Engineer: The target is a toxin from Mycobacteriales, or possibly one domain of it.

Target sequence: MGIKWTQSADKHEVDRADALNAIHNAYYVEDEFDDSRVPGQVKPTLYIGPPLRPGGPLLEVMVNIIPPSDVVIFHVMEAQERNLERMDD

Starting minibinder: SRKRRVYEELARIIKEFFAGVESEDDRNFMIIIAREFARLLLKEAERSDFEERYERLVEEYAPGGDEVSRLLKEAFDIIYEEIKREFQN

Co-folded model of the target and the binder:
Amino acid sequence: MGIKWTQSADKHEVDRADALNAIHNAYYVEDEFDDSRVPGQVKPTLYIGPPLRPGGPLLEVMVNIIPPSDVVIFHVMEAQERNLERMDD
Amino acid sequence: SRKRRVYEELARIIKEFFAGVESEDDRNFMIIIAREFARLLLKEAERSDFEERYERLVEEYAPGGDEVSRLLKEAFDIIYEEIKREFQN
């Protein structure tokens, strides 16, 4: 039970504290996020939010929330333009 | 929109509710779960069976009798009452 970080979440070397801050202070959240580049299974939640450092680039964080016991963070990186464009929809 | 405004207020309430949890891991987990609960419950906010939907979500997200589940249920009740106040007459 708790927060789990996959190896893929560490791929882009974003501090975990920054990823958590982006989740907690997200400007944009999309449940059942459908990205054809993600392997087919439970659709994740996408968060777009700030890092800890004021003025730092926005981060995108993808999470599988598996009630009641697990939050699995599997993707963390500087937000890509294609996902930033979702904020304007 | 009214749902977005209410969600933003709920996110603030959730963060403050769990601010006193000493375990950083437990605090982060519970905030993520409670924010997800709030987003999902807001989708049901205008339904005639809103209370039934709430009860099902509580069972899904906090089924246990442990301290984490107890604290989550307290937060869920606050979330439920706020949404009810805003969307149910």

Every structure and effect we discuss is a computed prediction rather than a measurement.

If the binder's Asp25Glu variant were built, would it beat the starting design at binding the target?

Analyst: Probably not; they are predicted to be about even. Binder position 25, on helix 2, only grazes the target's Ile3 with either side chain. Glutamate keeps the negative charge, and its extra length finds no new partner. The starting design remains the current lead.

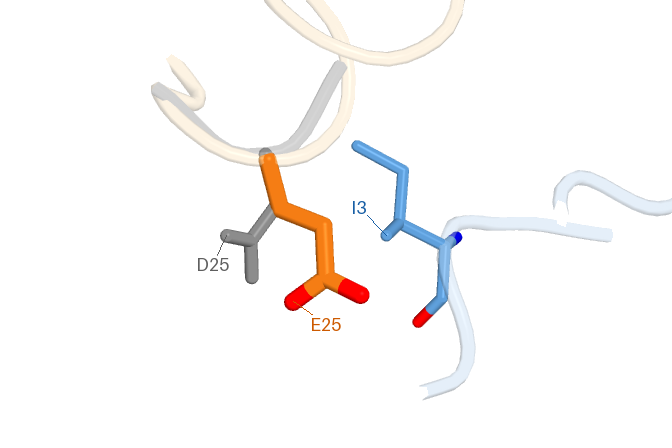
Asp25Glu beside target Ile3, with the old side chain in gray, the new one in orange and the target in blue. These views use one predicted model apiece and draw its polar contacts as dashes; the discussion ignores those that don't recur across predictions.

Engineer: Does the Asn28Asp + Pro63Trp variant bind more tightly than the current lead?

Analyst: Yes, far more tightly in the prediction. On binder helix 2, Asn28 rests against target Leu20 and hydrogen bonds to target His24. Asp28 keeps that bond and settles against the histidine instead of the leucine. A carboxylate is a strong acceptor, which may suit a histidine donor.

In a binder loop, Pro63 touches target Pro68, whereas Trp63 finds no lasting partner. The salt bridge from binder Lys43 to target Asp31 also disappears. This variant alone cannot divide the credit, and both substitutions carry forward into the new lead.

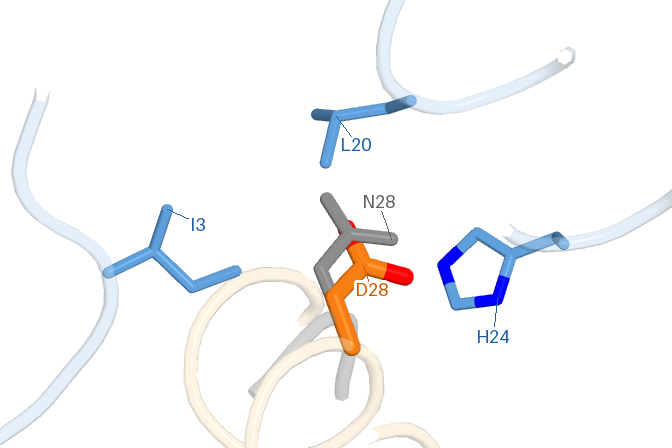
Asn28Asp with target Ile3, Leu20 and His24.

Engineer: As we decide what to keep, should Phe29Tyr bind worse than the current lead?

Analyst: Yes, it is predicted to be worse. Binder Phe29, on helix 2, nestles between the target's Met1, Gly2 and Ile3 and its Ser69, Asp70 and Val71. Tyrosine adds a hydrogen bond to the backbone of target Pro68 but loses touch with Ser69 and Asp70. Accommodating the hydroxyl may shift the ring and cost more than the bond returns. Phe29 stays.

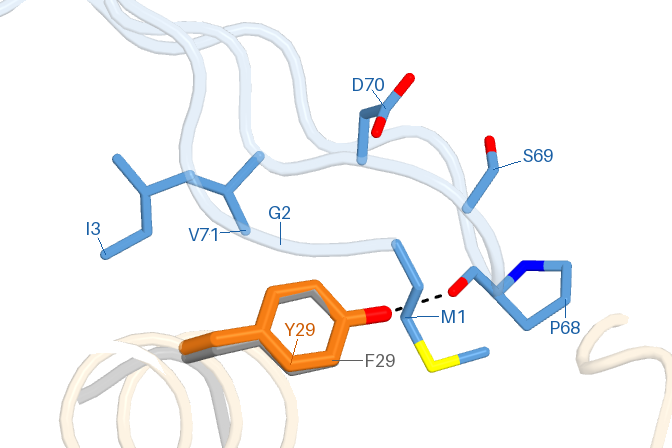
Phe29Tyr among target Met1 to Ile3 and Pro68 to Val71.

Engineer: Is Glu36Gln + Arg39Lys worse at binding than the current lead?

Analyst: Yes, it is modelled as far worse. Both positions lie on binder helix 2. Gln36 leans on target Ile65 just as glutamate does. Arg39 lies against target Val29 and Asp31 and forms a salt bridge with the latter, while Lys39 keeps only the Val29 contact. Binder Lys43 regains its bridge to Asp31 without rescuing the design. Lysine's shorter reach at 39 is a plausible cause, though Glu36Gln could contribute. Neither is kept.

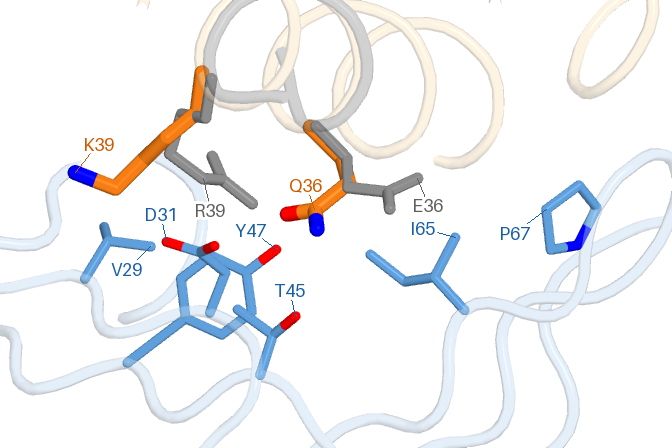
Glu36Gln + Arg39Lys with target Val29, Asp31, Thr45, Tyr47, Ile65 and Pro67.

Engineer: What is the predicted binding consequence of Asp28Asn?

Analyst: Decline, and a large one. Restoring the binder's asparagine preserves the hydrogen bond to target His24 but gives up the close packing against it. Binder Arg35 now presses against that histidine, and binder Lys43 bridges to target Asp31, yet these do not compensate. Because Trp63 is still present, this variant isolates the value of Asp28. The two side chains are nearly the same size, so the carboxylate itself probably matters. Asp28 stays.

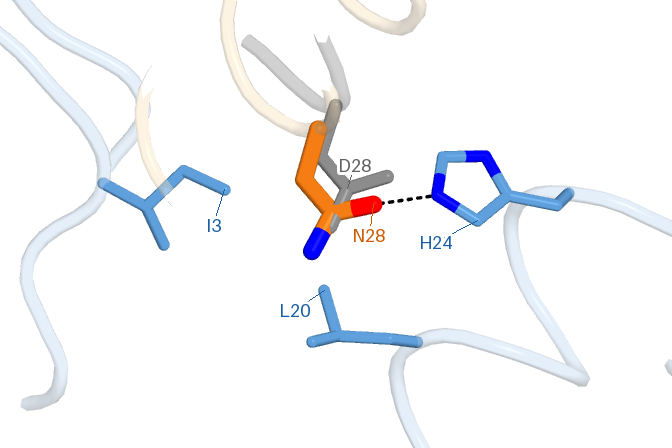
Asp28Asn near target Ile3, Leu20 and His24.

Engineer: What does Asp28Ser do to the binder's affinity?

Analyst: It lowers the predicted affinity sharply. Serine touches target Leu20 but loses both the hydrogen bond and the packing with target His24. It is neutral, like asparagine, and shorter as well, which fits the idea that this site favors a charged acceptor able to reach the histidine. The current lead is unchanged.

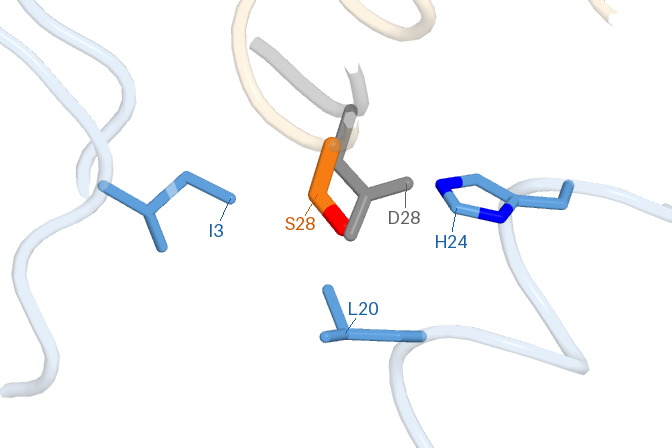
Asp28Ser alongside target Ile3, Leu20 and His24.

Engineer: Assuming Ser23Asp were built, would it beat the current lead?

Analyst: Probably not; it is expected to fall far short. Position 23 sits in a binder loop, and neither residue makes lasting contact with the target. Elsewhere, binder Arg39 loses its packing against target Asp31, while binder Lys43 gains a salt bridge to it. An effect on the loop's shape is possible, but the contacts do not really explain so large a drop. Ser23 stays.

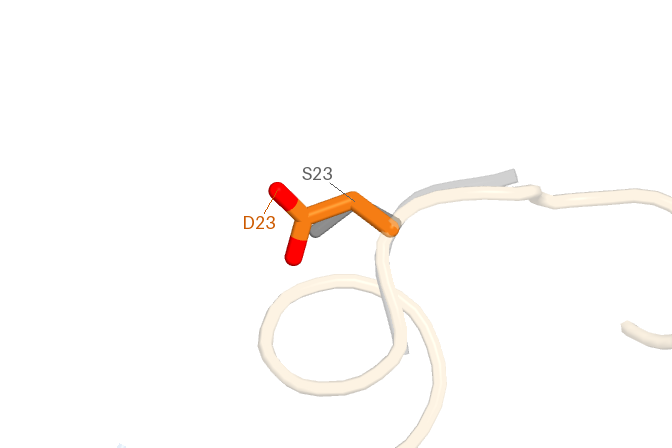
Ser23Asp, with no target residue close enough to be drawn.

Engineer: Does Glu9Arg + Asp28Asn bind more tightly than the current lead?

Analyst: No, far less tightly according to the prediction. Position 9, on binder helix 1, has no stable target partner with either charge. Asn28 behaves as it does alone: it hydrogen bonds to target His24 without the packing, while binder Arg35 meets that histidine and binder Lys43 pairs with target Asp31. Asp28Asn is enough for a large loss, so we learn only that Glu9Arg does not rescue it. Both are dropped.

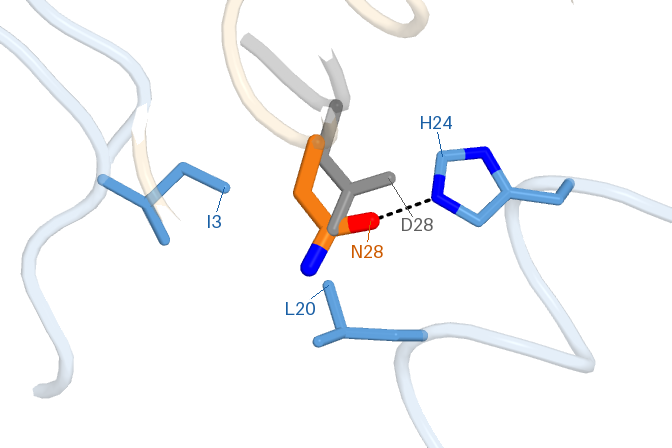
The Asp28Asn substitution with target Ile3, Leu20 and His24.

Engineer: Should we expect Arg39Ala to bind worse than the current lead?

Analyst: Yes, the computed binding is far worse. Alanine still touches target Asp31, but a methyl group cannot form the salt bridge, and its contact with target Val29 is gone. New contacts appear elsewhere: binder Tyr7 meets Val29, and binder Lys15 and Glu36 hydrogen bond to target Asn25 and Thr45, respectively. They apparently cannot replace arginine's combination of reach and charge, so Arg39 is retained.

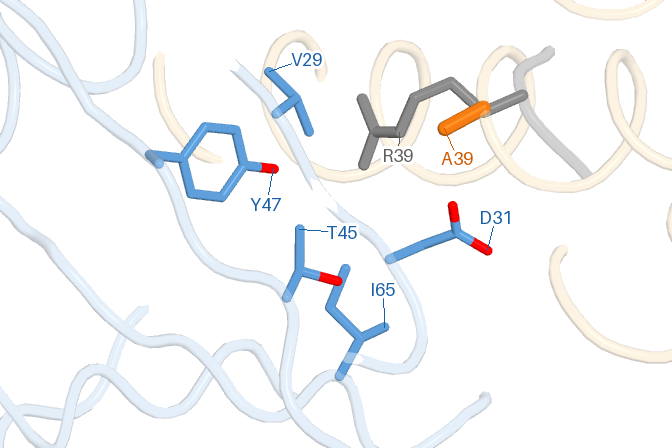
Arg39Ala with target Val29, Asp31, Thr45, Tyr47 and Ile65.

Engineer: Is Glu60Ile a worse binder than the current lead?

Analyst: Yes, it is predicted to be much worse. Glu60, on binder helix 3, only brushes target Pro67 and Pro68, while isoleucine sits firmly against Pro67. That added contact does not explain the result. One possibility is that a branched hydrophobic residue suits this peripheral helical position less well than glutamate. Glu60 stays.

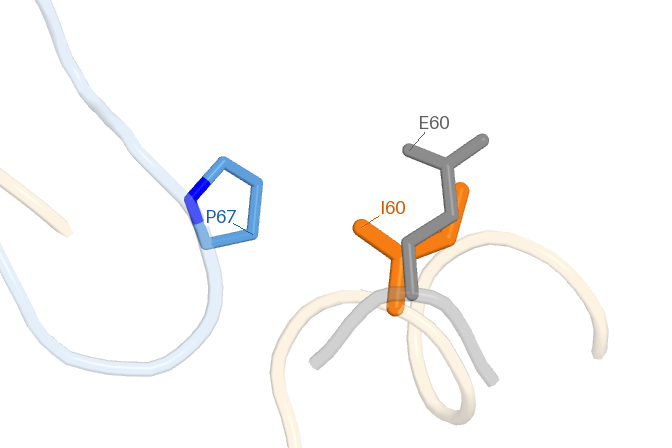
Glu60Ile beside target Pro67.

Engineer: Give me a verdict on the modelled effect of Arg39Phe on binding.

Analyst: Decline, by a wide margin. Phenylalanine keeps the packing against target Val29 and Asp31 but offers the aspartate no positive charge. Binder Tyr7 and Ile32 gain contacts with target Val29 and Ile3, respectively, and binder Lys43 bridges to Asp31, to no avail. The lysine, alanine and phenylalanine variants all lack the salt bridge from position 39, which suggests that bulk cannot stand in for it. Arg39 stays.

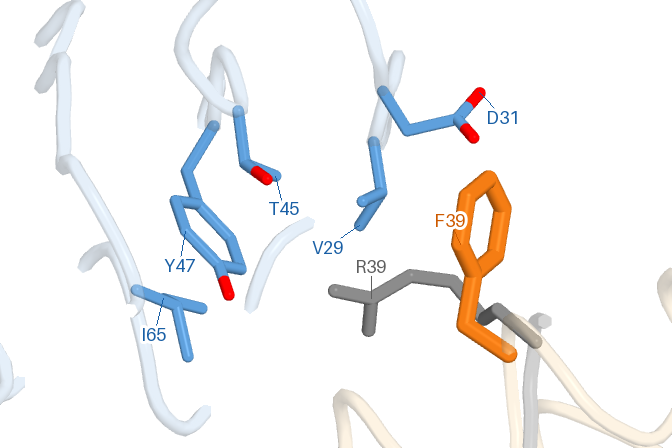
Arg39Phe near target Val29, Asp31, Thr45, Tyr47 and Ile65.

Engineer: What does Asp28Glu + Ile32Val do to affinity?

Analyst: It lowers the expected affinity greatly. In the current lead, binder Asp28 engages target His24, and binder Ile32, a turn further along helix 2, rests against target Ile23 and Val71. The variant cannot be placed reliably on the target, so its contacts are unknown. Lengthening the acid or shrinking the hydrophobic side chain could each spoil the fit, and their effects cannot be separated. Neither carries forward.

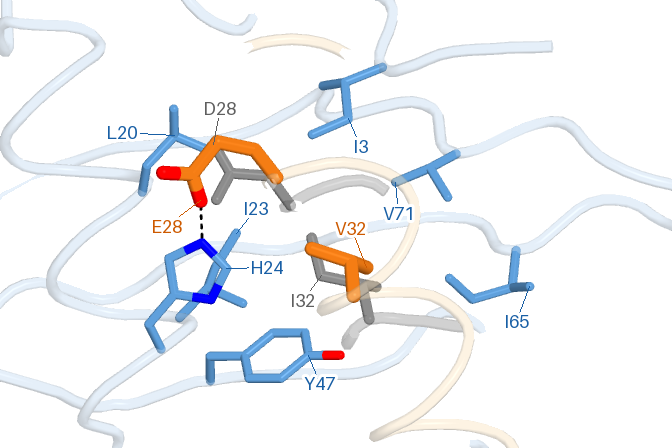
Asp28Glu + Ile32Val with target residues including Leu20, Ile23, His24, Ile65 and Val71.

Engineer: If Ile31Leu were built, would it beat the current lead at binding?

Analyst: Most likely, yes; it is predicted to bind better. Position 31 on binder helix 2 lies against target His24 before and after, so the contacts give no clear reason. Leucine branches further from the backbone and generally favors helices more than isoleucine, so it may steady the helix or fit the ring better. This variant becomes the current lead.

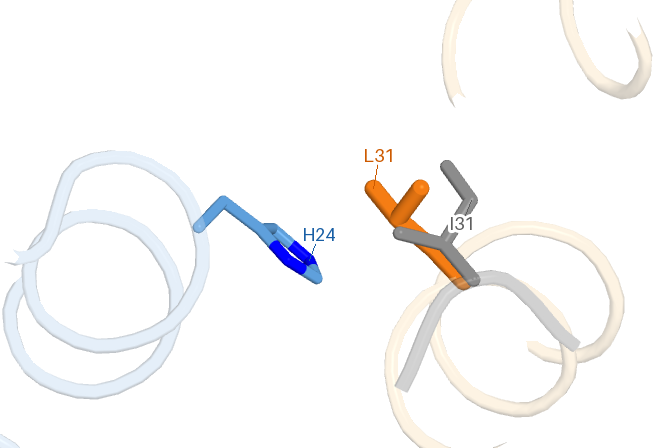
Ile31Leu next to target His24.

Engineer: Does Phe29Ile + Lys43Asn bind more tightly than this new lead?

Analyst: No, it is modelled as binding far less tightly. Binder Ile29 reaches target Gly2, Ile3 and Val71 but loses phenylalanine's contacts with Met1, Ser69 and Asp70, although binder Ile33 picks up Ser69. Further along helix 2, binder Lys43 only skims target Asp31 and Glu32, and Asn43 has no consistent partner. Losing the ring looks like the bigger change, but the pair cannot establish that. Both are set aside.

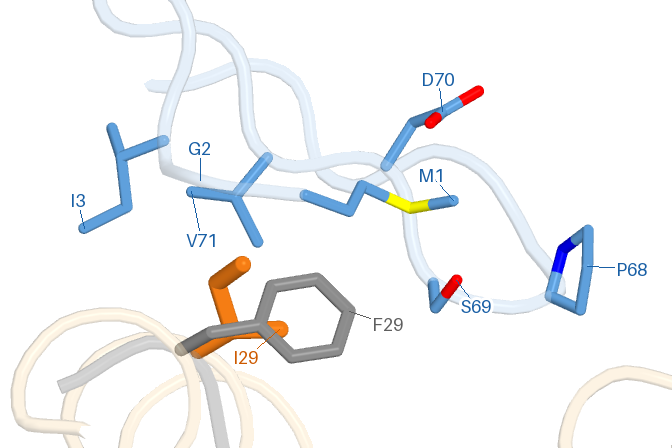
Phe29Ile among target Met1 to Ile3 and Pro68 to Val71.

Engineer: Should Phe29Ile on its own bind worse than the current lead?

Analyst: Yes, far worse in the prediction, so it needs no help from Lys43Asn to cause a large loss. Here isoleucine touches target Met1, Gly2 and Ile3 but loses Ser69, Asp70 and Val71, with binder Ile33 again meeting Ser69. Phenylalanine's broad, flat ring seems to span these two target segments more fully than either isoleucine or tyrosine manages. Phe29 stays.

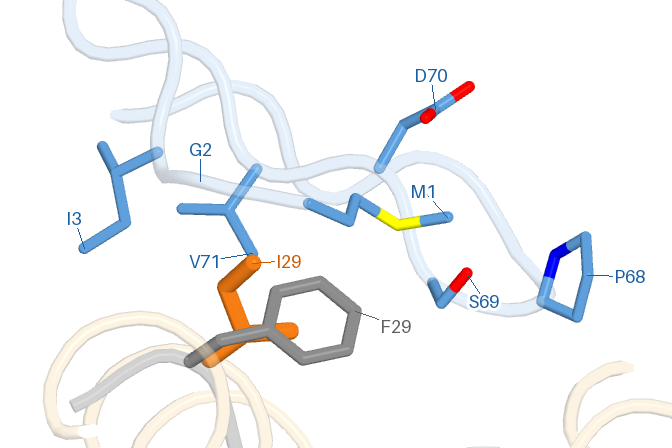
Phe29Ile with target residues including Met1, Gly2, Ile3, Ser69, Asp70 and Val71.

Engineer: Is Ile32Leu worse at binding than the current lead?

Analyst: Yes, it is computed to be far worse. In this lead, binder Ile32 fits against target Ile23, His24, Ile65 and Val71. Leucine keeps the hydrophobic partners but loses His24. Since the side chains are isomers, shape is the likely issue. The same swap that helps at 31 hurts at 32, perhaps because this position is more closely surrounded. Ile32 is kept.

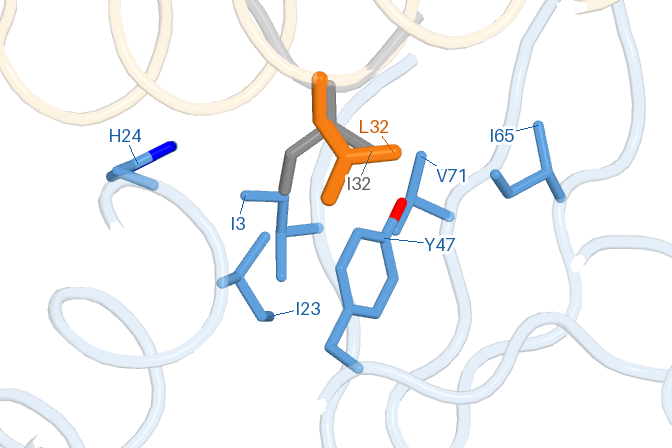
Ile32Leu amid target Ile3, Ile23, His24, Tyr47, Ile65 and Val71.

Engineer: What is the predicted binding consequence of Glu36His?

Analyst: Improvement. Binder Glu36 lies against target Ile65 but puts its negative charge near target Asp31. Histidine keeps the Ile65 contact and hydrogen bonds to Asp31. The gain plausibly comes from exchanging a repulsion for a favorable polar contact. The earlier Glu36Gln also removes the charge, but it makes no such bond and comes paired with Arg39Lys. His36 carries forward.

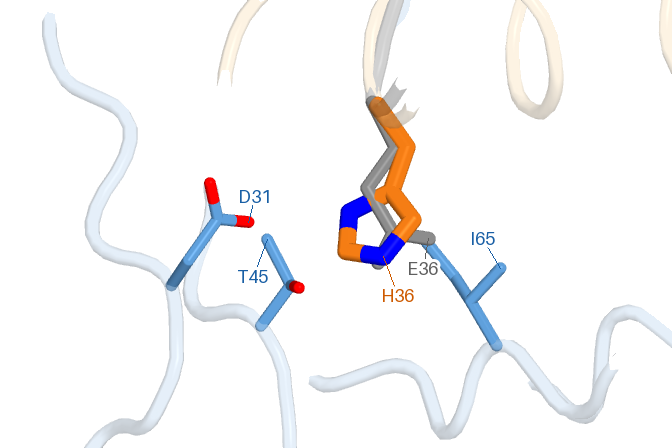
Glu36His with target Asp31, Thr45 and Ile65.

Engineer: Which design is best overall?

Analyst: The one carrying Asn28Asp + Ile31Leu + Glu36His + Pro63Trp. It is predicted to bind far better than the starting design, and its interface is modelled with confidence.

Final sequence: SRKRRVYEELARIIKEFFAGVESEDDRDFMLIIARHFARLLLKEAERSDFEERYERLVEEYAWGGDEVSRLLKEAFDIIYEEIKREFQN

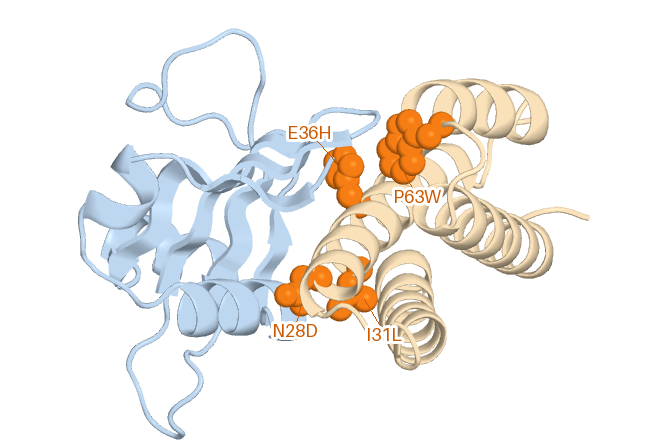
The whole final complex, with the target in pale blue, the binder in pale orange and the side chains that differ from the start as orange spheres.

Engineer: What does this target want from a binder?

Analyst: The predictions favor an interface carried by binder helix 2. Around target His24, they favor aspartate at binder position 28 as a charged hydrogen bond acceptor and leucine at 31 for packing, with binder Arg35 bonding to the histidine's backbone. In the hydrophobic center, they favor particular shapes: binder Phe29 spanning the target's N-terminus and its Ser69 to Val71 stretch, and binder Ile32 against target Ile23, His24, Ile65 and Val71. Near target Asp31, they favor the long, positive binder Arg39, and a hydrogen bond partner such as histidine at 36.

Binder Ile33 against target Val71, binder Tyr61 against target Pro67 and a salt bridge from binder Lys43 to target Glu32 complete the modelled interface, though no variant isolates their value. Trp63 has no demonstrated benefit of its own.

The predictions disfavor neutral replacements at binder position 28, a hydroxyl or a smaller side chain at 29, leucine at 32, an acid at 36 and losing the salt bridge at 39. They also disfavor Ser23Asp and Glu60Ile, so positions with little target contact should not be assumed free to change.